The target is a GCN5-related N-acetyltransferase from Trichodesmium erythraeum.

Target sequence: MLKLSNVKRLSMTISIQPVSTSEQLNLCYQMQTAIFHHELNLLGMQIPDNYDRLSLYVQIIDSKVVVGTYRIVPNTSLGLPIEETGFNFNQIDQNKVCEMSRLVLVKEN

Starting minibinder sequence: MSLKKERLDVTIKKVSENDDVTTYEGTIDNKDGDIVELSIEGAYIDKDGDLQVTFLAIKERKAKSVRIKVFEIGGVLTFIIIYDDN

Predicted starting complex, target first:
């Protein structure tokens, strides 16, 4: 049985799959909830948040099992989510910066 | 036009740490000038406290280098990817 985790070295047989269905996206949210809300007790983290509708979600697949997820957030007029913590990237062309965040990786057996 | 995929193992060095935030920085130098678009396949913090990341690079635009900043806040990693054009 796989356990959900936010840090783990993954197997070399891994593939990357863009999320395209609501079923896939709901699994990503379940994984985020399990790790960020329940394991890390980050109850103030909104799942989903205001950046999700702009984001491309990705699943990390090992042997047809989803073992991880993250999102790619484009740099738009909303800025990047990390900028809410006080960082900014205004000196760099908007189309040259993106954020990859909400990374969840399952610890393997 | 064909897309190339390449796995890159990158050490992203710890550069600062305070009570709330640990910051890591790294660079991928692509001397061939190929465009790199990155996906994360795996990550862990090594014994020296540096972040070891396996990326899948997709060569869709030219970039001389890729700068990577990672912020660790409350155990959560956020990657900022900066593509420098030739």
């Amino acid at each position: 049985m796989l356990k959900l985790s936010n840090v783990k070295r993954l197997s070399m047989t891994i593939s990357i799959q863009p999320v395209s269905t609501s079923e896939q996206l709901n699994l990503c949210y379940q994984m985020q909830t399990a790790i960020f809300h329940h394991e890390l007790n980050l109850l103030g983290m909104q799942i989903p948040d205001n950046y999700d509708r702009l984001s491309l979600y990705v699943q990390i697949i090992d042997s047809k099992v989803v073992v991880g997820t993250y999102r790619i957030v484009p740099n738009t007029s909303l800025g990047l989510p990390i900028e809410e913590t006080g960082f900014n990237f205004n000196q760099i062309d908007q189309n040259k910066v993106c954020e990859m965040s909400r990374l969840v990786l399952v610890k393997e057996n | 036009m064909s897309l190339k995929k390449e796995r890159l193992d990158v050490t992203i060095k710890k550069v600062s740490e305070n009570d709330d935030v640990t910051t890591y920085e790294g660079t991928i130098d692509n001397k061939d000038g190929d465009i790199v678009e990155l996906s994360i396949e795996g990550a862990y913090i090594d014994k020296d406290g540096d972040l070891q990341v396996t990326f899948l690079a997709i060569k869709e635009r030219k970039a001389k280098s890729v700068r990577i900043k990672v912020f660790e806040i409350g155990g959560v990693l956020t990657f900022i990817i900066i593509y420098d054009d030739n």

None of these binders has been made or assayed; structures and binding effects alike are computed predictions.

Problem 1. In what direction, if any, would the binder mutation Ile82Leu move predicted binding to the target?

Solution. In no clear direction, so the starting design remains the incumbent, the best so far. Binder Ile82, on strand 6, rests against target Ile92 and Val97, and leucine keeps the same partners. This patch seems to accept either shape of a medium-sized hydrophobic side chain.

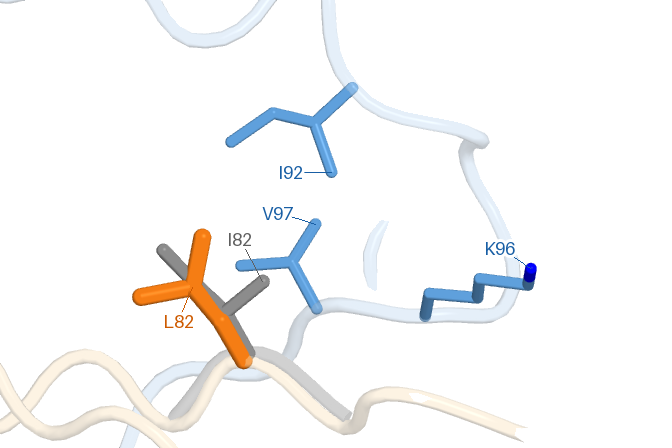
Ile82Leu beside target Ile92, Lys96 and Val97, with the old side chain gray, the new one orange and the target's residues blue. Only one of the repeated predictions is pictured each time, with dashes for its possible hydrogen bonds; the text follows the consensus of the predictions, so the two can differ.

Problem 2. A short answer, please: what is the expected effect of Val76Phe on binding?

Solution. It is expected to diminish binding, and the incumbent stays. Binder Val76, on strand 6, meets Phe36 of a target helix. Phenylalanine keeps that contact and reaches target Leu42, while binder Ile40 loses target Leu103. The larger ring may gain surface at the expense of the fit elsewhere.

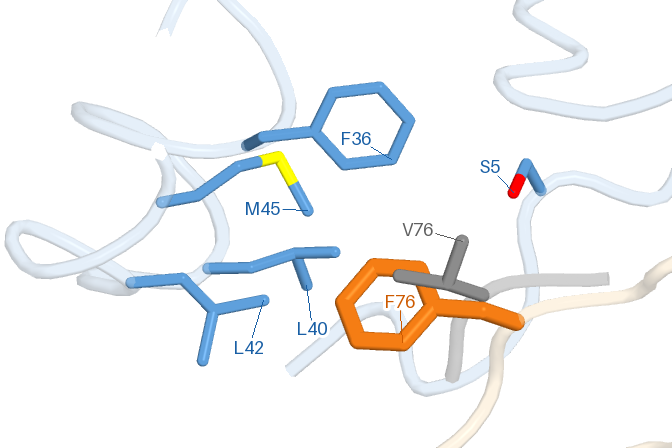
Val76Phe with target Phe36, Leu40, Leu42 and Met45.

Problem 3. State whether Phe71Asp/Thr78Leu is predicted to be favourable or unfavourable for binding.

Solution. Strongly unfavourable in the prediction; the pair is dropped. In the incumbent, Phe71 on strand 5 nestles among target Ile82, Phe87 and Phe89, and Thr78 on strand 6 lies against target Ile82, Glu99 and Ser101. The variant cannot be placed reliably on the target. Putting a charged aspartate into a hydrophobic cluster is a plausible cause, although the trial does not separate the mutations.

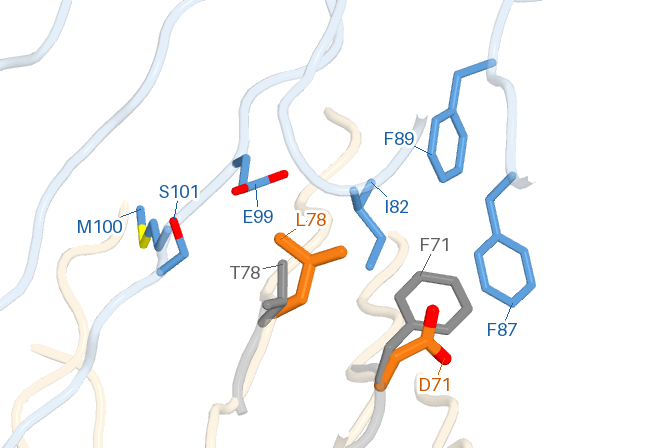
Phe71Asp/Thr78Leu laid onto the earlier design's pose, with target Ile82, Phe87, Phe89, Glu99 and Ser101.

Problem 4. Which way, if any, would Val21Leu/Tyr44Val/Phe71Leu move predicted binding?

Solution. It stays about level, and the incumbent is retained. Binder Val21 on strand 2 and Tyr44 on strand 3 only graze target Phe87 and Val7, respectively, and their replacements make no lasting contact. Leu71 holds target Ile82 and Phe87 but gives up Phe89, and binder Ile40 loses target Leu103. A smaller hydrophobic residue appears tolerable at 71, at least in this combination.

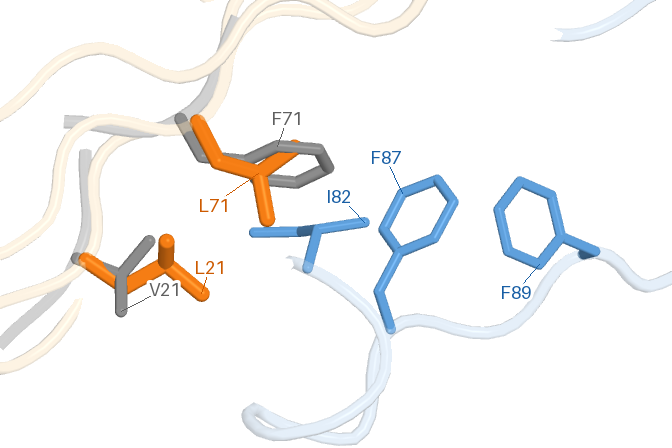
Phe71Leu and Val21Leu with target Ile82, Phe87 and Phe89.

Problem 5. Briefly, what effect is Asn18Asp expected to have on binding?

Solution. It is expected to enhance binding, and the variant becomes the incumbent. Binder position 18, on strand 1, has no persistent contact with the target as either asparagine or aspartate. The mutation adds a negative charge with little change of shape, but the contacts do not explain the gain.

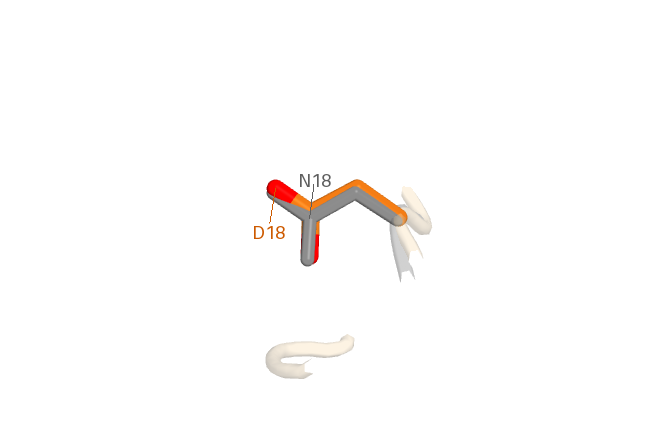
Asn18Asp, with no target residue near enough to be drawn.

Problem 6. State whether Phe71Val/Ile82Gln/Tyr83Gln is favourable or unfavourable for modelled binding.

Solution. Unfavourable as modelled, so it is set aside. Val71 keeps target Ile82 and Phe87 but loses Phe89, and binder Gln82 keeps target Val97 but loses Ile92. Gln83, on strand 6, preserves the backbone hydrogen bond with target Lys96 and also leans on that residue, while binder Leu77 gains target Leu2 and Leu4. Thinner hydrophobic packing probably outweighs these additions, though no single mutation can be blamed.

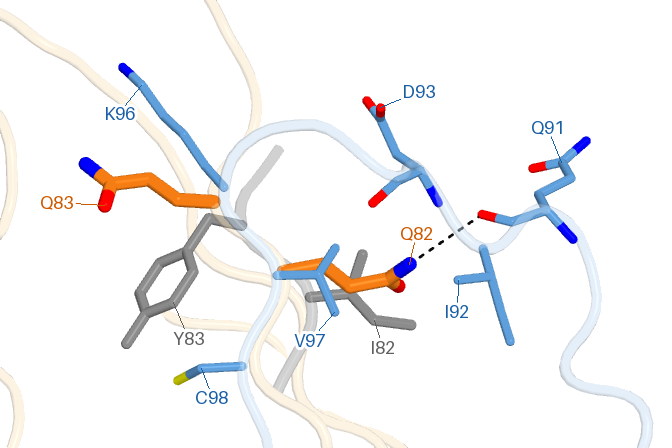
Ile82Gln and Tyr83Gln with target Ile92, Lys96 and Val97.

Problem 7. In what direction, if any, would Ile80Trp move computed binding?

Solution. Sharply downward, and the incumbent stands. Binder Ile80, on strand 6, fits against target Ile82, Phe89 and Glu99. Tryptophan loses Phe89, adds target Leu80, Ile92 and Val97, and forms a hydrogen bond to Glu99. The binder also shifts, making new contacts elsewhere but parting its Phe71 from target Phe87 and its Thr78 from target Ser101. The indole is probably too large to fit without displacing the binder.

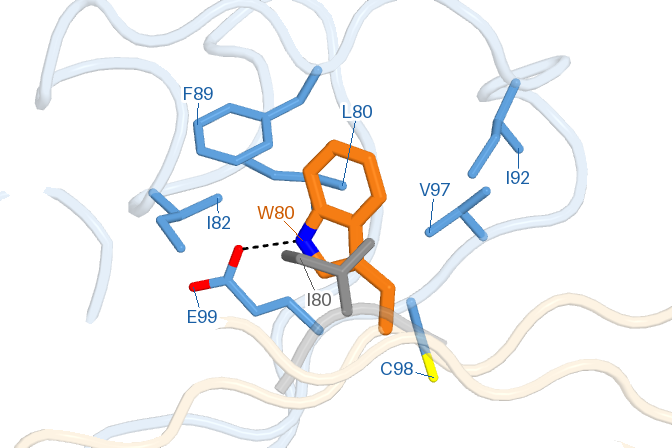
Ile80Trp among target Leu80, Ile82, Phe89, Ile92, Val97 and Glu99.

Problem 8. What is the expected effect of Ile80Leu on binding?

Solution. It is expected to diminish binding, so isoleucine stays. Leucine trades target Ile82, Phe89 and Glu99 for Phe87 and Val97. Binder Phe71 loses target Phe89, although binder Val76 gains target Met45. Since leucine and isoleucine are the same size, this site appears sensitive to where the side chain branches.

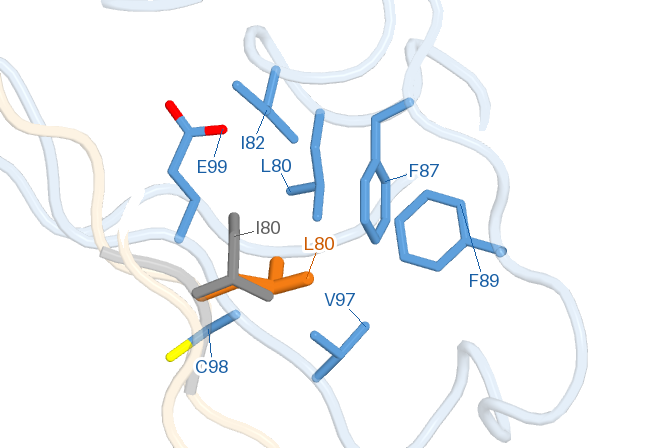
Ile80Leu among target Ile82, Phe87, Phe89, Val97 and Glu99.

Problem 9. Is Phe71Tyr/Ile80Phe/Tyr83Gln predicted to be favourable or unfavourable for binding?

Solution. Very unfavourable by prediction, and it is discarded. No dependable bound arrangement emerges, so the fate of the packing around target Ile82 and Phe89, and of the backbone bond to target Lys96, is unknown. Crowding by a ring at binder position 80 would agree with the tryptophan result, but the new hydroxyl at 71 or the glutamine at 83 may contribute.

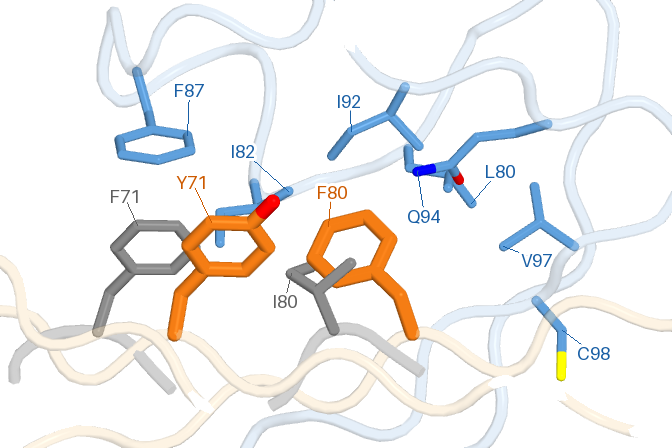
Ile80Phe and Phe71Tyr with target Leu80, Ile82, Phe87, Ile92 and Val97.

Problem 10. With Asp18 now in the binder, which way, if any, would Val76Phe move predicted binding?

Solution. Downward again, and valine is kept. The ring once more adds target Leu42 to the contact with Phe36. Binder Leu56 gains target Ile16 and binder Arg61 bonds to the backbone of target Asn95, but binder Thr78 loses target Ser101. In both backgrounds, bulk at 76 seems to disturb the fit elsewhere.

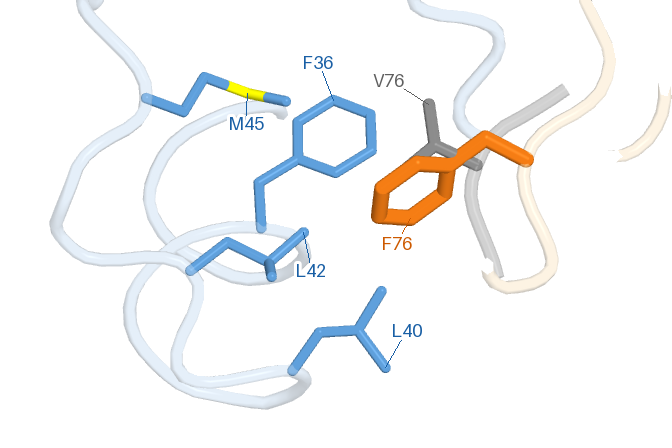
Val76Phe beside target Phe36, Leu40, Leu42 and Met45.

Problem 11. A short answer, if you would: how is Ile40Val/Phe71Leu expected to affect binding?

Solution. It is expected to diminish binding and is not adopted. Binder Ile40, on strand 3, touches target Tyr70, Met100 and Leu103 and makes a backbone hydrogen bond to Tyr70. Valine retains only Met100, and Leu71 again loses target Phe89. Binder Ser39 picks up a bond to Tyr70, and binder Lys69 meets target Phe87. Because Leu71 is tolerated in trial 4, suspicion falls on the shorter residue at 40, without proof.

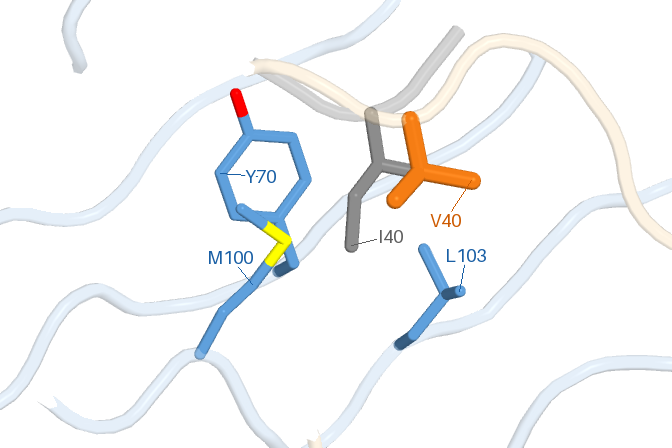
Ile40Val with target Tyr70, Met100 and Leu103.

Problem 12. State whether Ile80Thr is favourable or unfavourable for predicted binding.

Solution. Markedly unfavourable in the model; the incumbent holds. Threonine keeps target Phe89 but loses target Ile82 and Glu99, and the binder's own Ile82 comes away from target Val97. Threonine branches where isoleucine does but is shorter and polar, which suggests that the site needs hydrophobic volume as well as shape.

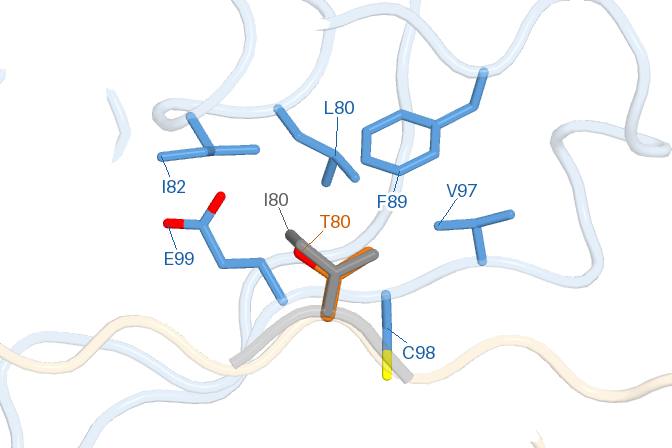
Ile80Thr among target Ile82, Phe89, Val97 and Glu99.

Problem 13. In what direction, if any, would Thr22Ile/Gly74Val/Ile81Leu move modelled binding?

Solution. Upward, and all three mutations join Asn18Asp in the incumbent. Binder Gly74, in a loop, only brushes target Leu40 and Leu42, whereas valine settles against Leu42. Leu81, on strand 6, keeps the backbone bond with target Cys98 and the packing against Met100, but no longer packs against Cys98. Position 22, on strand 2, has no stable target contact either way. The new hydrophobic contact at 74 is a reasonable explanation, but it is not isolated.

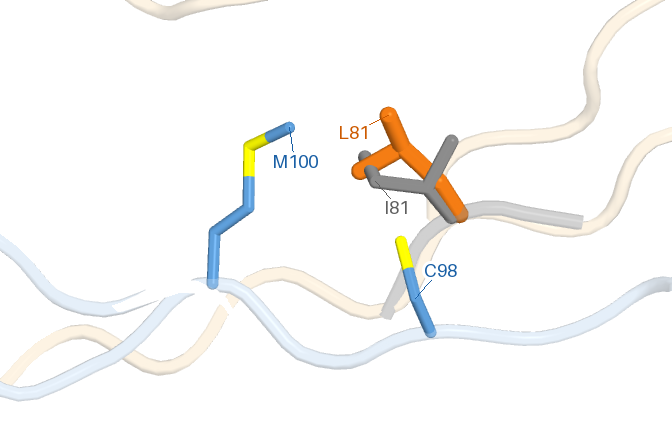
Ile81Leu with target Cys98 and Met100.

Problem 14. Briefly, what is the expected effect of Leu38Val/Ala43Glu/Leu81Arg on binding?

Solution. It is expected to diminish binding greatly, and is rejected. On the incumbent's strand 3, Leu38 lightly touches target Met100, and Ala43 skims target Leu4 and Leu105. Binder Leu81 pairs with target Cys98 and covers Met100. The variant's placement is too uncertain to give contacts. Charges beside these nonpolar residues are a likely burden, though each mutation's share is unknown.

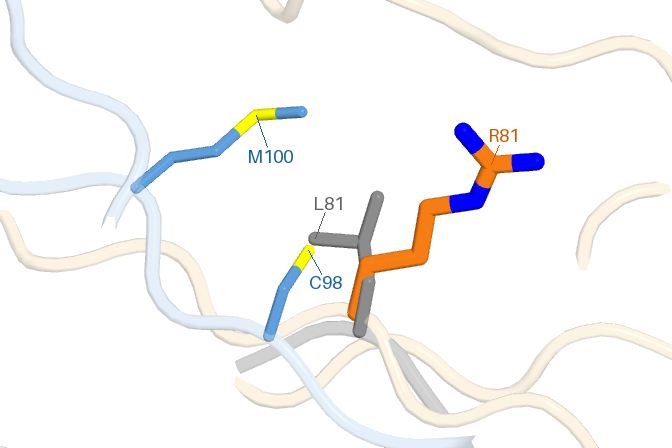
Leu81Arg laid onto the earlier design's pose, with target Cys98 and Met100.

Problem 15. Is Arg7Lys/Ile40Pro/Leu81Ile favourable or unfavourable for computed binding?

Solution. Unfavourable as computed, leaving the incumbent unchanged. Binder Arg7, on strand 1, bonds to the backbone of target Ile14, while lysine merely grazes target Ser11. Pro40 touches target Met100 and Leu103 but loses both packing and hydrogen bonding with Tyr70. Ile81 keeps its backbone bond and packs against target Cys98 instead of Met100, and binder Thr78 loses target Ser101. The lost hydrogen bonds may matter most, since Ile81 only restores the starting residue.

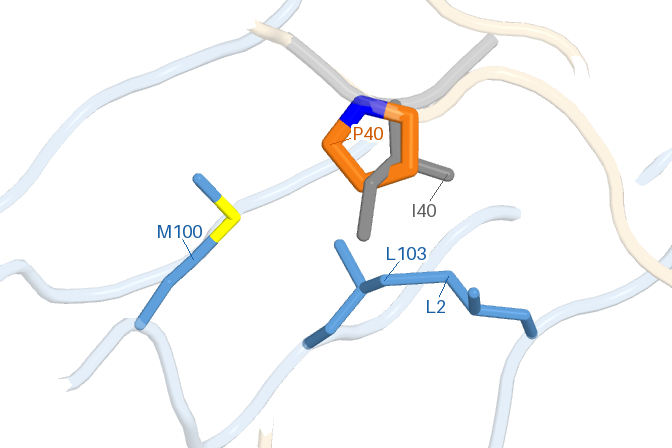
Ile40Pro, with the old binder laid onto the new pose, beside target Leu2, Met100 and Leu103.

Problem 16. Which way, if any, would Val74Lys move predicted binding?

Solution. Downward, so valine remains. Both side chains reach target Leu42 from the binder's loop, so the contacts alone do not explain the difference. A compact nonpolar group presumably suits a leucine neighbour better than a flexible, charged one.

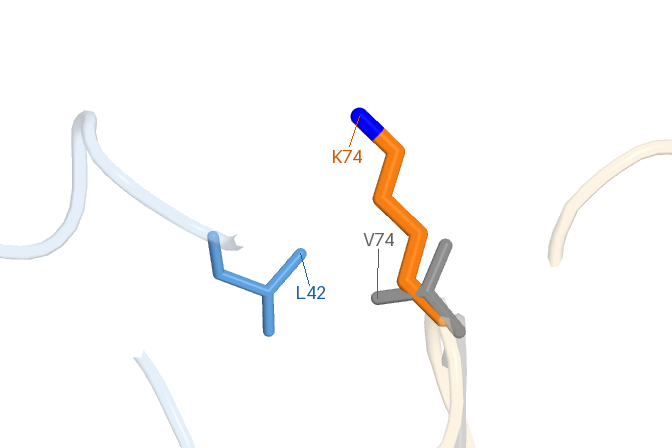
Val74Lys beside target Leu42.

Problem 17. A short answer, please: what is Val76Tyr/Ile80Leu/Asn86Tyr expected to do to binding?

Solution. It is expected to diminish binding and is not carried forward. Tyr76 extends from target Phe36 to Leu42 and Met45. Binder Leu80 keeps target Phe89 but swaps Ile82 and Glu99 for Phe87 and Val97, and terminal position 86 makes no lasting contact before or after. Binder Asp9 and Thr54 engage target Arg9, yet binder Phe71, Ile73 and Thr78 lose target Phe89, Thr85 and Ser101, respectively. This agrees with the earlier setbacks for a ring at 76 and leucine at 80.

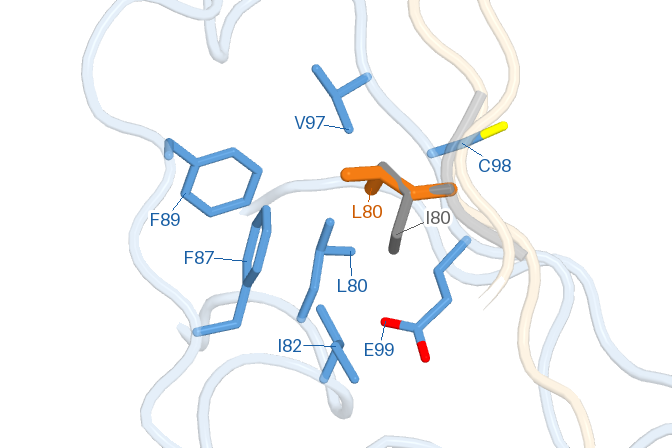
Ile80Leu with target Ile82, Phe87, Phe89, Val97 and Glu99.

Problem 18. State whether Thr23Lys/Tyr83Phe is predicted to be favourable or unfavourable for binding.

Solution. Favourable in the prediction, and the variant becomes the incumbent. Binder position 23, on strand 2, has no persistent target contact with either residue. Phe83 sheds the tyrosine hydroxyl and keeps the backbone bond with target Lys96. The contacts do not account for the gain, and neither mutation can be credited alone.

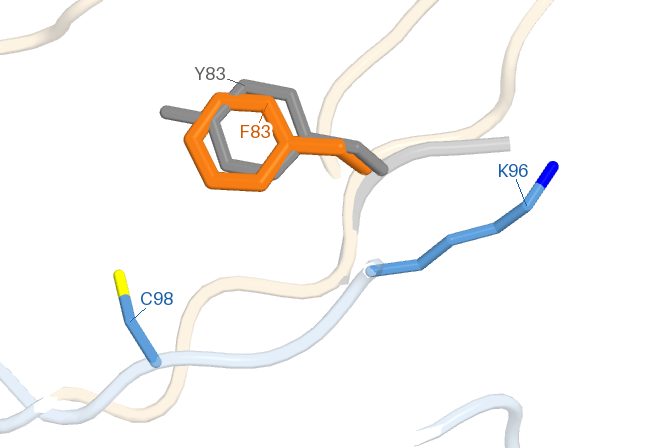
Tyr83Phe with target Lys96 and Cys98.

This incumbent is the best design overall. It carries Asn18Asp/Thr22Ile/Thr23Lys/Gly74Val/Ile81Leu/Tyr83Phe and is predicted to bind far better than the starting design, through a confidently modelled interface.

Final sequence: MSLKKERLDVTIKKVSEDDDVIKYEGTIDNKDGDIVELSIEGAYIDKDGDLQVTFLAIKERKAKSVRIKVFEIVGVLTFILIFDDN

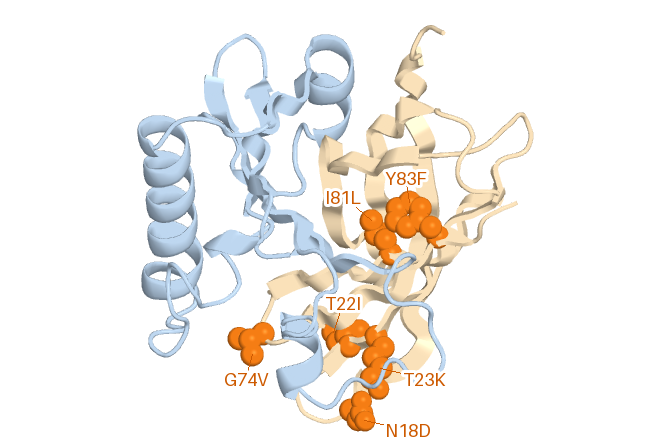
The whole final complex, with the target pale blue, the binder pale orange and the side chains that differ from the start as orange spheres.

The predictions favour a binder whose strand 6 pairs with a target strand, the backbones of binder positions 79, 81 and 83 bonding to target Met100, Cys98 and Lys96, with a salt bridge from binder Asp85 to Lys96. The most demanding position tested is binder 80, which faces target Ile82, Phe89 and Glu99 and prefers isoleucine to leucine, threonine or tryptophan. Nearby, the models favour hydrophobic residues at binder 71 and 82, where leucine appears an acceptable substitute for phenylalanine and isoleucine.

Elsewhere they favour binder Ile40 against target Tyr70 and Met100, Val76 against target Phe36, Val74 against target Leu42, and an aliphatic residue at 81 over Met100. Asp18 and the Lys23/Phe83 pair are worth keeping, though their predicted benefit is unexplained. The predictions argue against aromatic rings at 76 or 80, charges facing the hydrophobic patches, and new contacts gained at the cost of the existing fit.